Interface variants of a minibinder against a Bacteroidales sigma-70 factor

The target was an RNA polymerase sigma-70 factor from Bacteroidales: MQNVEKINIRKQEVFDSYFRRYYQILCYFACHYLKEQDEAEDVVQEVFMKLLNGEECFDNENHLKHYLYKAVRNSCLNQIKMTSIRSDILGSIQKDTEEDENNFFVNVVRAEVYQEIMEAIQELPTECGRVFKLAYVDGFSNEEIATQLSISVNTVKVQKNKAKILLREKLKGLYPVMLLLLGNYWGYYFFS

The starting design was a 63-residue minibinder: MSSEEKDDLLFREFIQALWEYNKAKKAAKSYSDEITKLNSEMFDEVEKKLAKWHKHGIELDAQ

The site was mostly helical, with a hydrophobic center (Tyr114, Ile117, Met118, Phe132, Tyr136, Leu167, Leu171) bordered by the basic Arg110, Lys160, Lys164 and Arg168. Two binder helices, joined by a loop, lay against it. All structures and binding effects were computed, and none was tested experimentally. Below, edited residues belong to the binder and their contact partners to the target.

The first candidate combined D8F and K25R in helix 1. Asp8 had hydrogen-bonded to target Tyr136 and formed a salt bridge with Lys164, while Lys25 only grazed Tyr114. The pair was predicted to be advantageous and became the current lead. Phe8 rested against Asn161 and Lys164, Arg25 met Tyr28 and hydrogen-bonded to Tyr114, and binder Ile58 reached Tyr175. Arginine's flat guanidinium group may suit the two tyrosines, although neither edit was tested alone.

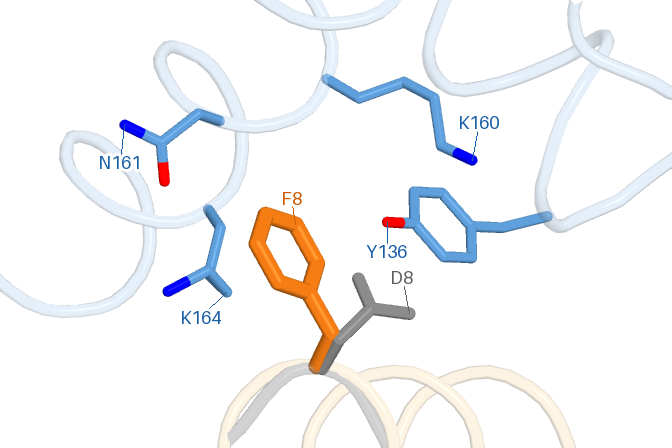
D8F near target Tyr136, Asn161 and Lys164, with the old side chain (gray) overlaid on the new (orange) and target residues in blue. The close-ups each come from a single predicted structure, whose polar contacts are dashed; the text follows the consensus of the predictions, so the two can differ.

F11I and V46K followed. Phe11 in helix 1 had nestled among target Phe132, Tyr136, Lys164 and Leu167, and Val46 in helix 2 had brushed Ile117. This candidate was a far poorer predicted binder and could not be placed reliably. Isoleucine may have underfilled the pocket, or lysine may have brought a charge too near nonpolar surface.

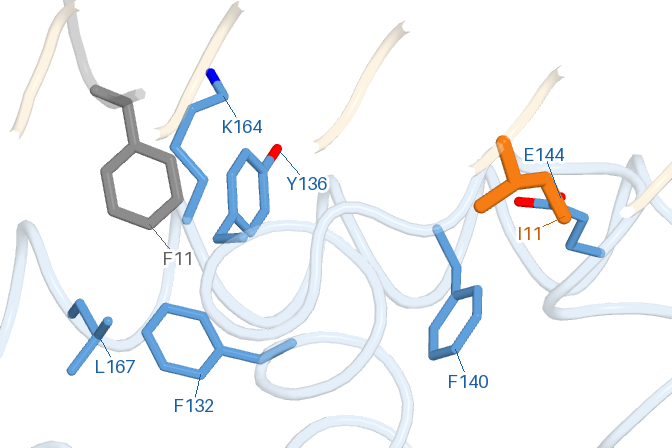
F11I superimposed on the earlier pose, near target Phe132, Tyr136, Lys164 and Leu167.

T36K changed a helix 2 threonine that scarcely reached target Lys35. The result was a better predicted binder, and the edit was carried forward. Lys36 lay against His32 and hydrogen-bonded to the backbone of His32 and Tyr33. Its length probably let the amine reach carbonyls inaccessible to threonine.

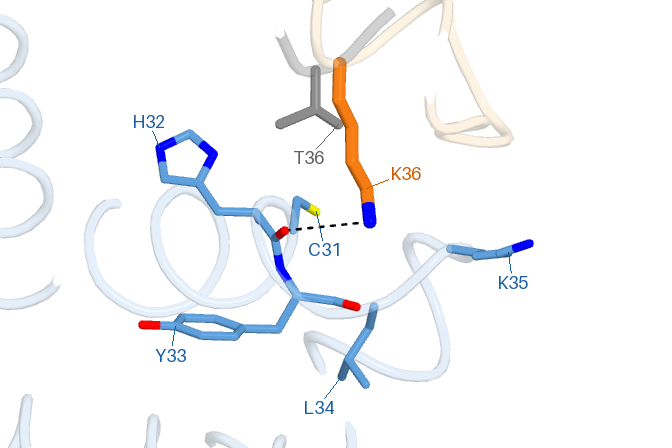
T36K beside target His32, Tyr33 and Lys35.

Y21I was paired with S30W. Tyr21 in helix 1 had contacted target Tyr28 and Tyr114, hydrogen-bonding to the former, while loop residue Ser30 skimmed Lys35 and Glu36. The edits were predicted to be severely damaging, and no dependable pose emerged. Loss of the tyrosine contacts or crowding by tryptophan could have been responsible.

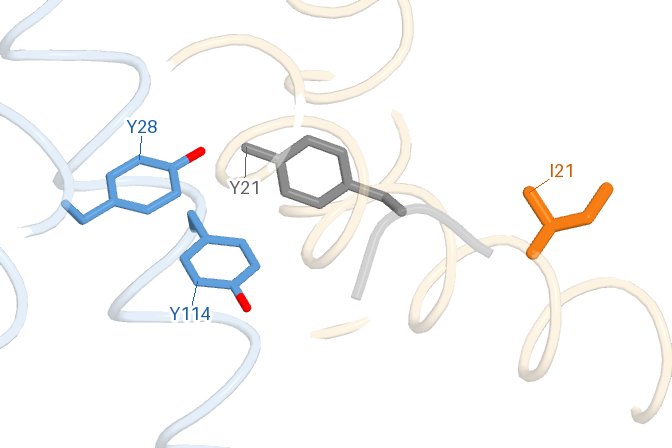
Y21I superimposed on the earlier pose, near target Tyr28 and Tyr114.

D7N and F11H both altered helix 1, where Asp7 had formed salt bridges with target Lys164 and Arg168 next to the pocket holding binder Phe11. Predicted binding was much poorer, with the binder's placement uncertain. Asparagine lacks the complementary charge, and histidine is smaller and more polar than phenylalanine, so either may have weakened this patch.

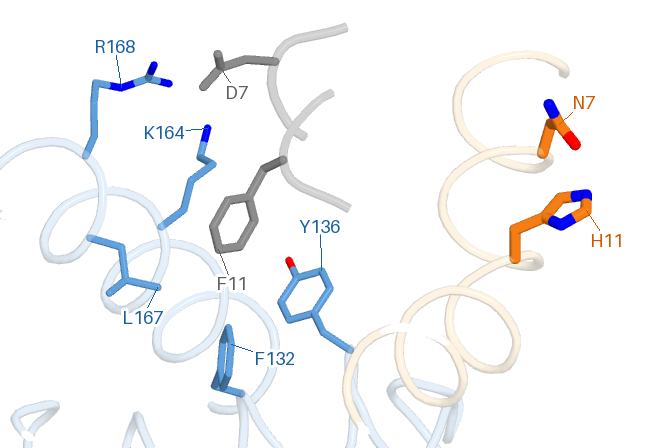
D7N and F11H on the earlier pose, with target Phe132, Tyr136, Lys164 and Arg168.

In helix 2, F43W and K48F replaced a phenylalanine lying against target Arg110, Val113 and Tyr114 and a lysine at the fringe of Leu182 and Trp186. They were predicted to be tolerated, with no clear gain, and were not kept. Trp43 retained the same partners, and Phe48 met Phe190. Position 43 apparently had room for a larger ring.

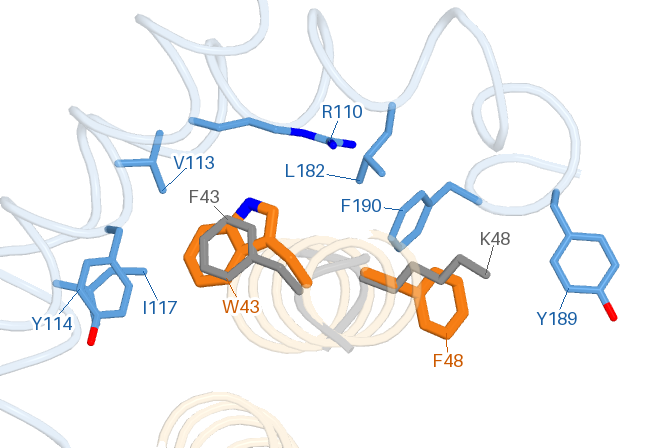
F43W and K48F among target Arg110, Val113, Tyr114 and Phe190.

The next candidate carried R12I and L50M. Arg12 in helix 1 had leaned on target Tyr136, close to the like charge of Lys160, and Leu50 in helix 2 had contacted Ile117, Leu174 and Met178. It was a far poorer predicted binder, without a trustworthy pose. Disturbed packing at either position may have outweighed any relief of charge repulsion.

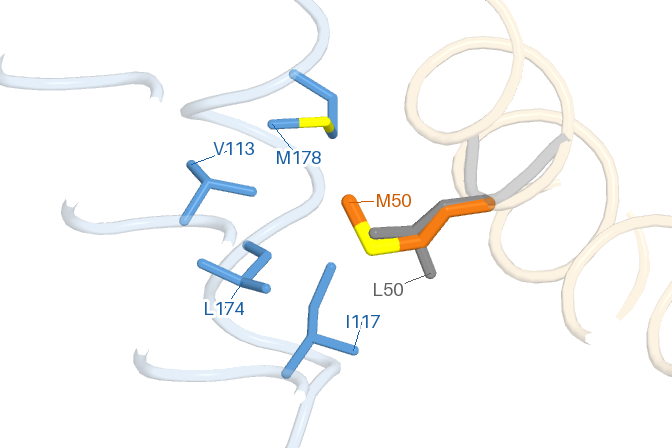
L50M on the earlier pose, near target Ile117, Leu174 and Met178.

F8E and Y31K exchanged two rings for charges. Phe8 had touched target Asn161 and Lys164, while loop residue Tyr31 lay on Cys31 and Lys35 and hydrogen-bonded to Gln37 and the Lys35 backbone. The combination was predicted to be strongly damaging. Glu8 hydrogen-bonded to Tyr136 and paired with Lys160 and Lys164, but Lys31 found no stable partner. Binder Tyr21 also lost Tyr28, and binder Lys36 no longer packed against His32. A positive charge near target Lys35 may have displaced the loop.

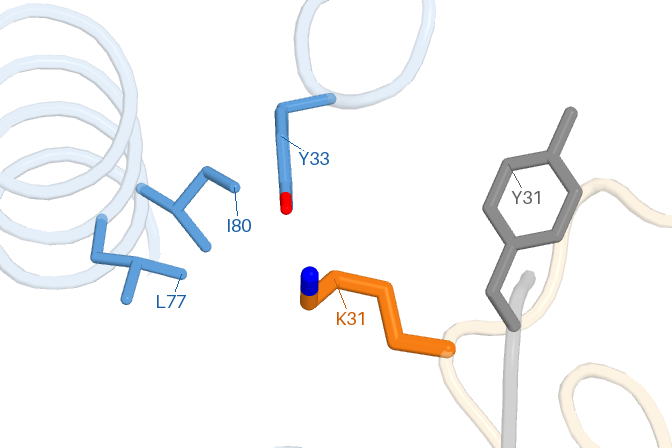
Y31K with the old binder laid onto the new pose, near target Tyr33, Leu77 and Ile80.

R12V and A51S altered the arginine against target Tyr136 and a helix 2 alanine against Tyr175. A much poorer predicted binder resulted, and its contacts could not be assigned. Valine may have been too short to cover Tyr136, and serine may have suited the Tyr175 ring less well than alanine.

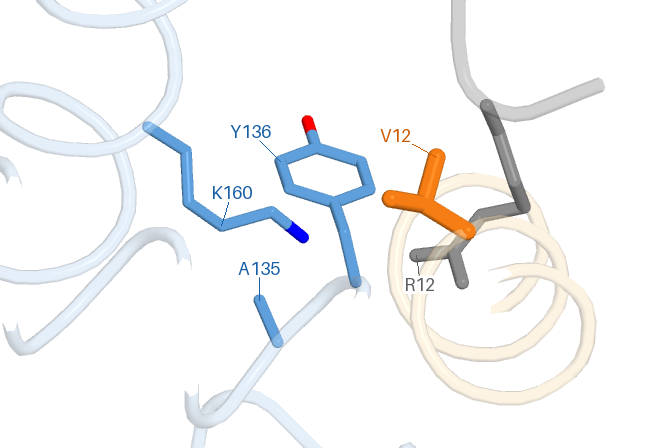
R12V on the earlier pose, beside target Ala135, Tyr136 and Lys160.

D7L and E47D changed two acids. Asp7 had paired with target Lys164 and Arg168, and Glu47 in helix 2 had paired with Arg110 while touching Met178. Together the edits were predicted to be highly damaging, leaving no reliable pose. Removing one carboxylate and shortening the reach of the other plausibly weakened salt bridges on both sides of the site.

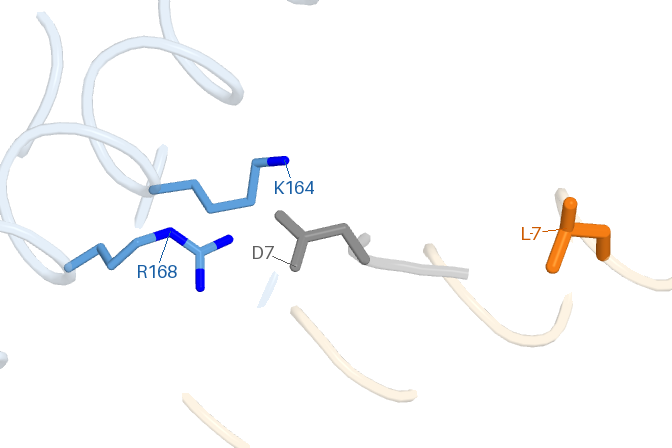
D7L on the earlier pose, facing target Lys164 and Arg168.

F11L and R25Y replaced the ring beside target Phe132 and Tyr136 and the arginine resting on Tyr28. The candidate was a far poorer predicted binder whose position remained unresolved. Leucine is hydrophobic but may not reproduce a flat ring's fit, though the loss of arginine could also have mattered.

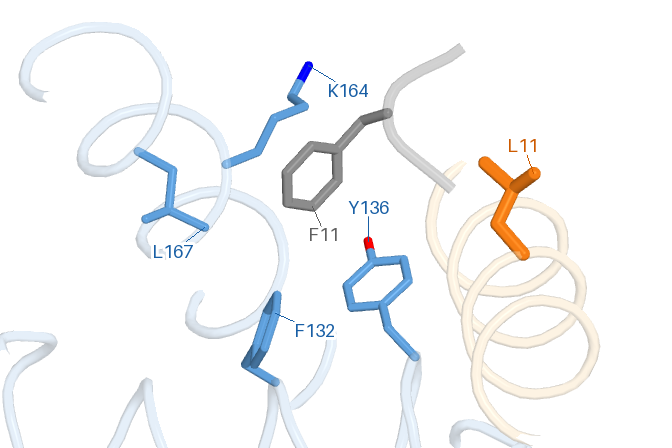
F11L on the earlier pose, among target Phe132, Tyr136, Lys164 and Leu167.

Y31D came with S40E. Tyr31 had engaged target Cys31, Lys35 and Gln37, and Ser40 in helix 2 had hydrogen-bonded to Arg110. The pair was predicted to be tolerated, and the current lead stayed in place. Asp31 had no lasting contact, Glu40 hardly reached Arg110, and binder Tyr21 and Arg25 lost Tyr28. Meanwhile, binder Asn39 gained a backbone hydrogen bond with Arg110, and binder Glu47 met Leu182. These gains may have compensated, but the contacts did not clearly explain the result.

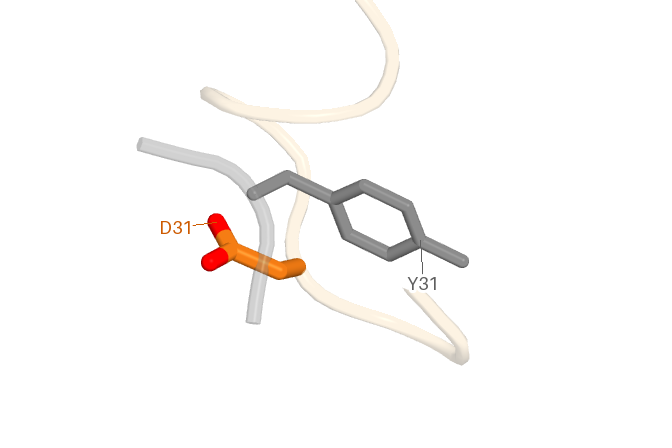
Y31D with the old binder laid onto the new pose and no target residue near enough to draw.

F8E was then combined with W19K in helix 1. Phe8 had rested on target Asn161 and Lys164, and Trp19 had covered Met118, Ile121 and Val137. The predicted effect was severely damaging. Glu8 again engaged Tyr136, Lys160 and Lys164, but Lys19 kept only Val137, hydrogen-bonding to its backbone, and binder Trp53 lost a backbone hydrogen bond with Arg168. Uncovering the hydrophobic patch was a plausible cause.

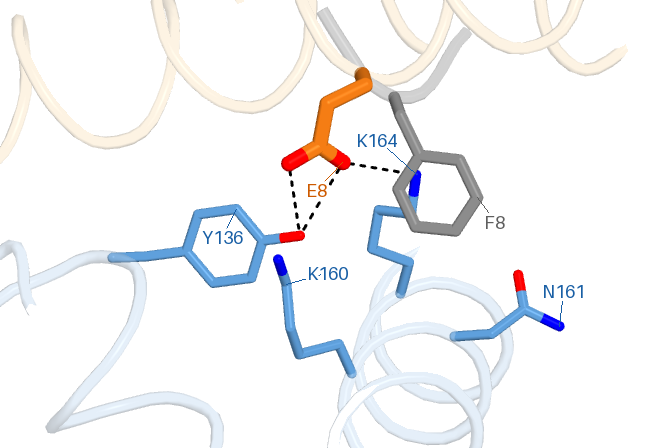
F8E near target Tyr136, Lys160, Asn161 and Lys164.

D7A and F11V shortened the aspartate paired with target Lys164 and Arg168 and the phenylalanine beside Phe132 and Leu167. This was a much poorer predicted binder, with no credible placement. Lost charge pairing and an underfilled pocket were both possible explanations.

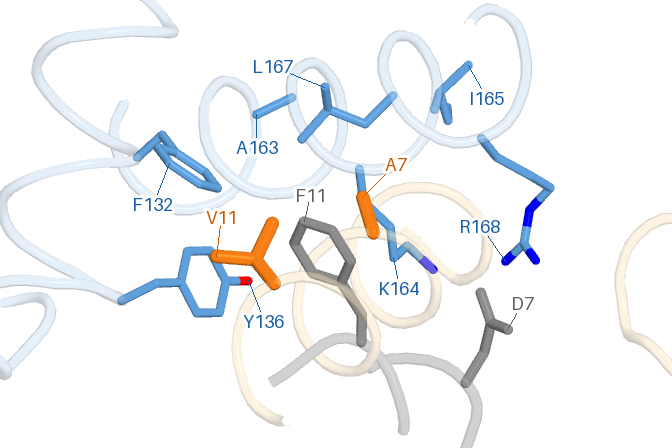
D7A and F11V on the earlier pose, with target Phe132, Lys164, Leu167 and Arg168.

F8Q and L50M changed the ring against target Asn161 and Lys164 and the leucine against Ile117, Leu174 and Met178. They were predicted to be strongly damaging. Gln8 hydrogen-bonded to Tyr136 and Asn161, and Met50 kept leucine's partners and added Leu171, so local contacts did not explain the decline. Farther away, binder Tyr21 lost its packing with Tyr28 and binder Tyr31 lost Lys35, while binder Arg25 gained Tyr114, suggesting a shifted fit.

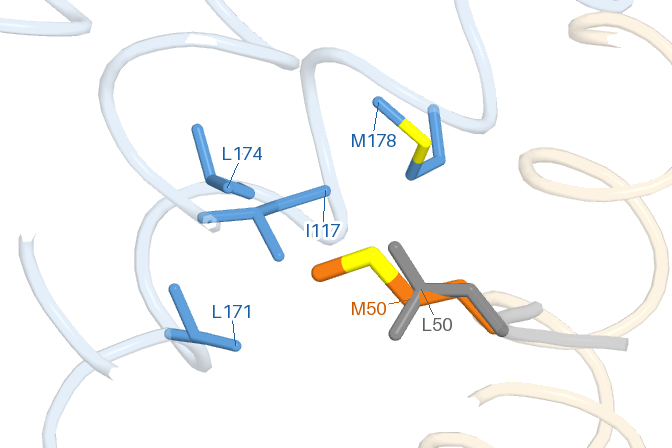
L50M among target Ile117, Leu171, Leu174 and Met178.

Another candidate joined F8E to H54I. Phe8 had contacted target Asn161 and Lys164, while His54 in helix 2 lay against Leu171, Lys172 and Tyr175 and hydrogen-bonded to the Leu171 backbone. It was a better predicted binder and became the current lead. Glu8 hydrogen-bonded to Tyr136 and formed a salt bridge with Lys164, and Ile54 kept histidine's packing partners without the hydrogen bond. An acid plausibly suited the basic rim and isoleucine the largely nonpolar patch, but their contributions were not separated.

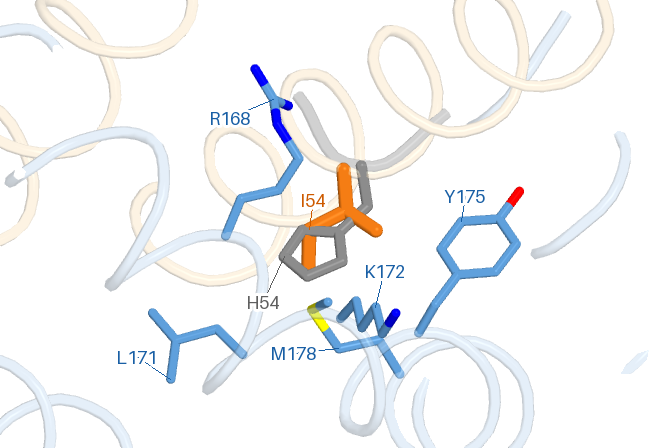
H54I against target Leu171, Lys172 and Tyr175.

This candidate was the best overall and a far better predicted binder than the start, from which it differed by D8E, K25R, T36K and H54I: MSSEEKDELLFREFIQALWEYNKARKAAKSYSDEIKKLNSEMFDEVEKKLAKWIKHGIELDAQ

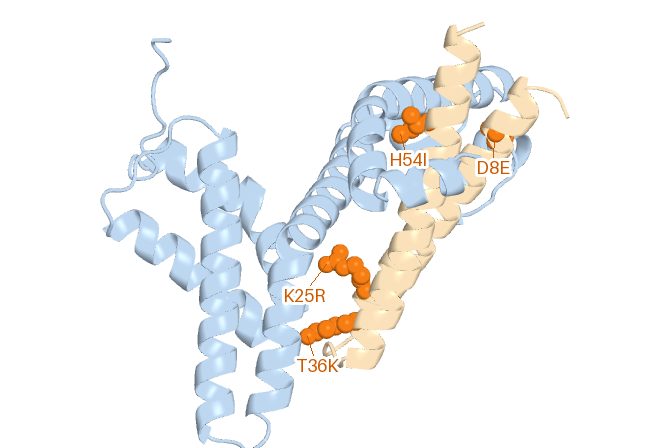
The final complex, with the target in pale blue, the binder in pale orange, and the D8E, K25R, T36K and H54I side chains as orange spheres.

Overall, the predictions favored a binder that covered the target's center with aromatic and aliphatic side chains: Phe11, Phe14, Ile15, Leu18 and Trp19 on helix 1, and Phe43, Leu50, Trp53 and Ile54 on helix 2. Acids matched the basic borders, with positions 7 and 8 facing the Lys164 patch and positions 44 and 47 facing Arg110. Binder Tyr21 and Arg25 supplied flat, hydrogen-bonding groups for target Tyr28 and Tyr114. Position 36 favored a long donor reaching the target backbone at His32, the only gain traced to a single edit.

The predictions tolerated a larger ring at binder position 43 and an aspartate at 31. They disfavored every candidate that replaced Asp7, Phe11 or Arg12, as well as those with methionine at 50, lysine at 19 or 31, or isoleucine at 21. Because those edits all came in pairs, they marked changes to avoid provisionally, with Phe11 the most consistently supported residue to preserve.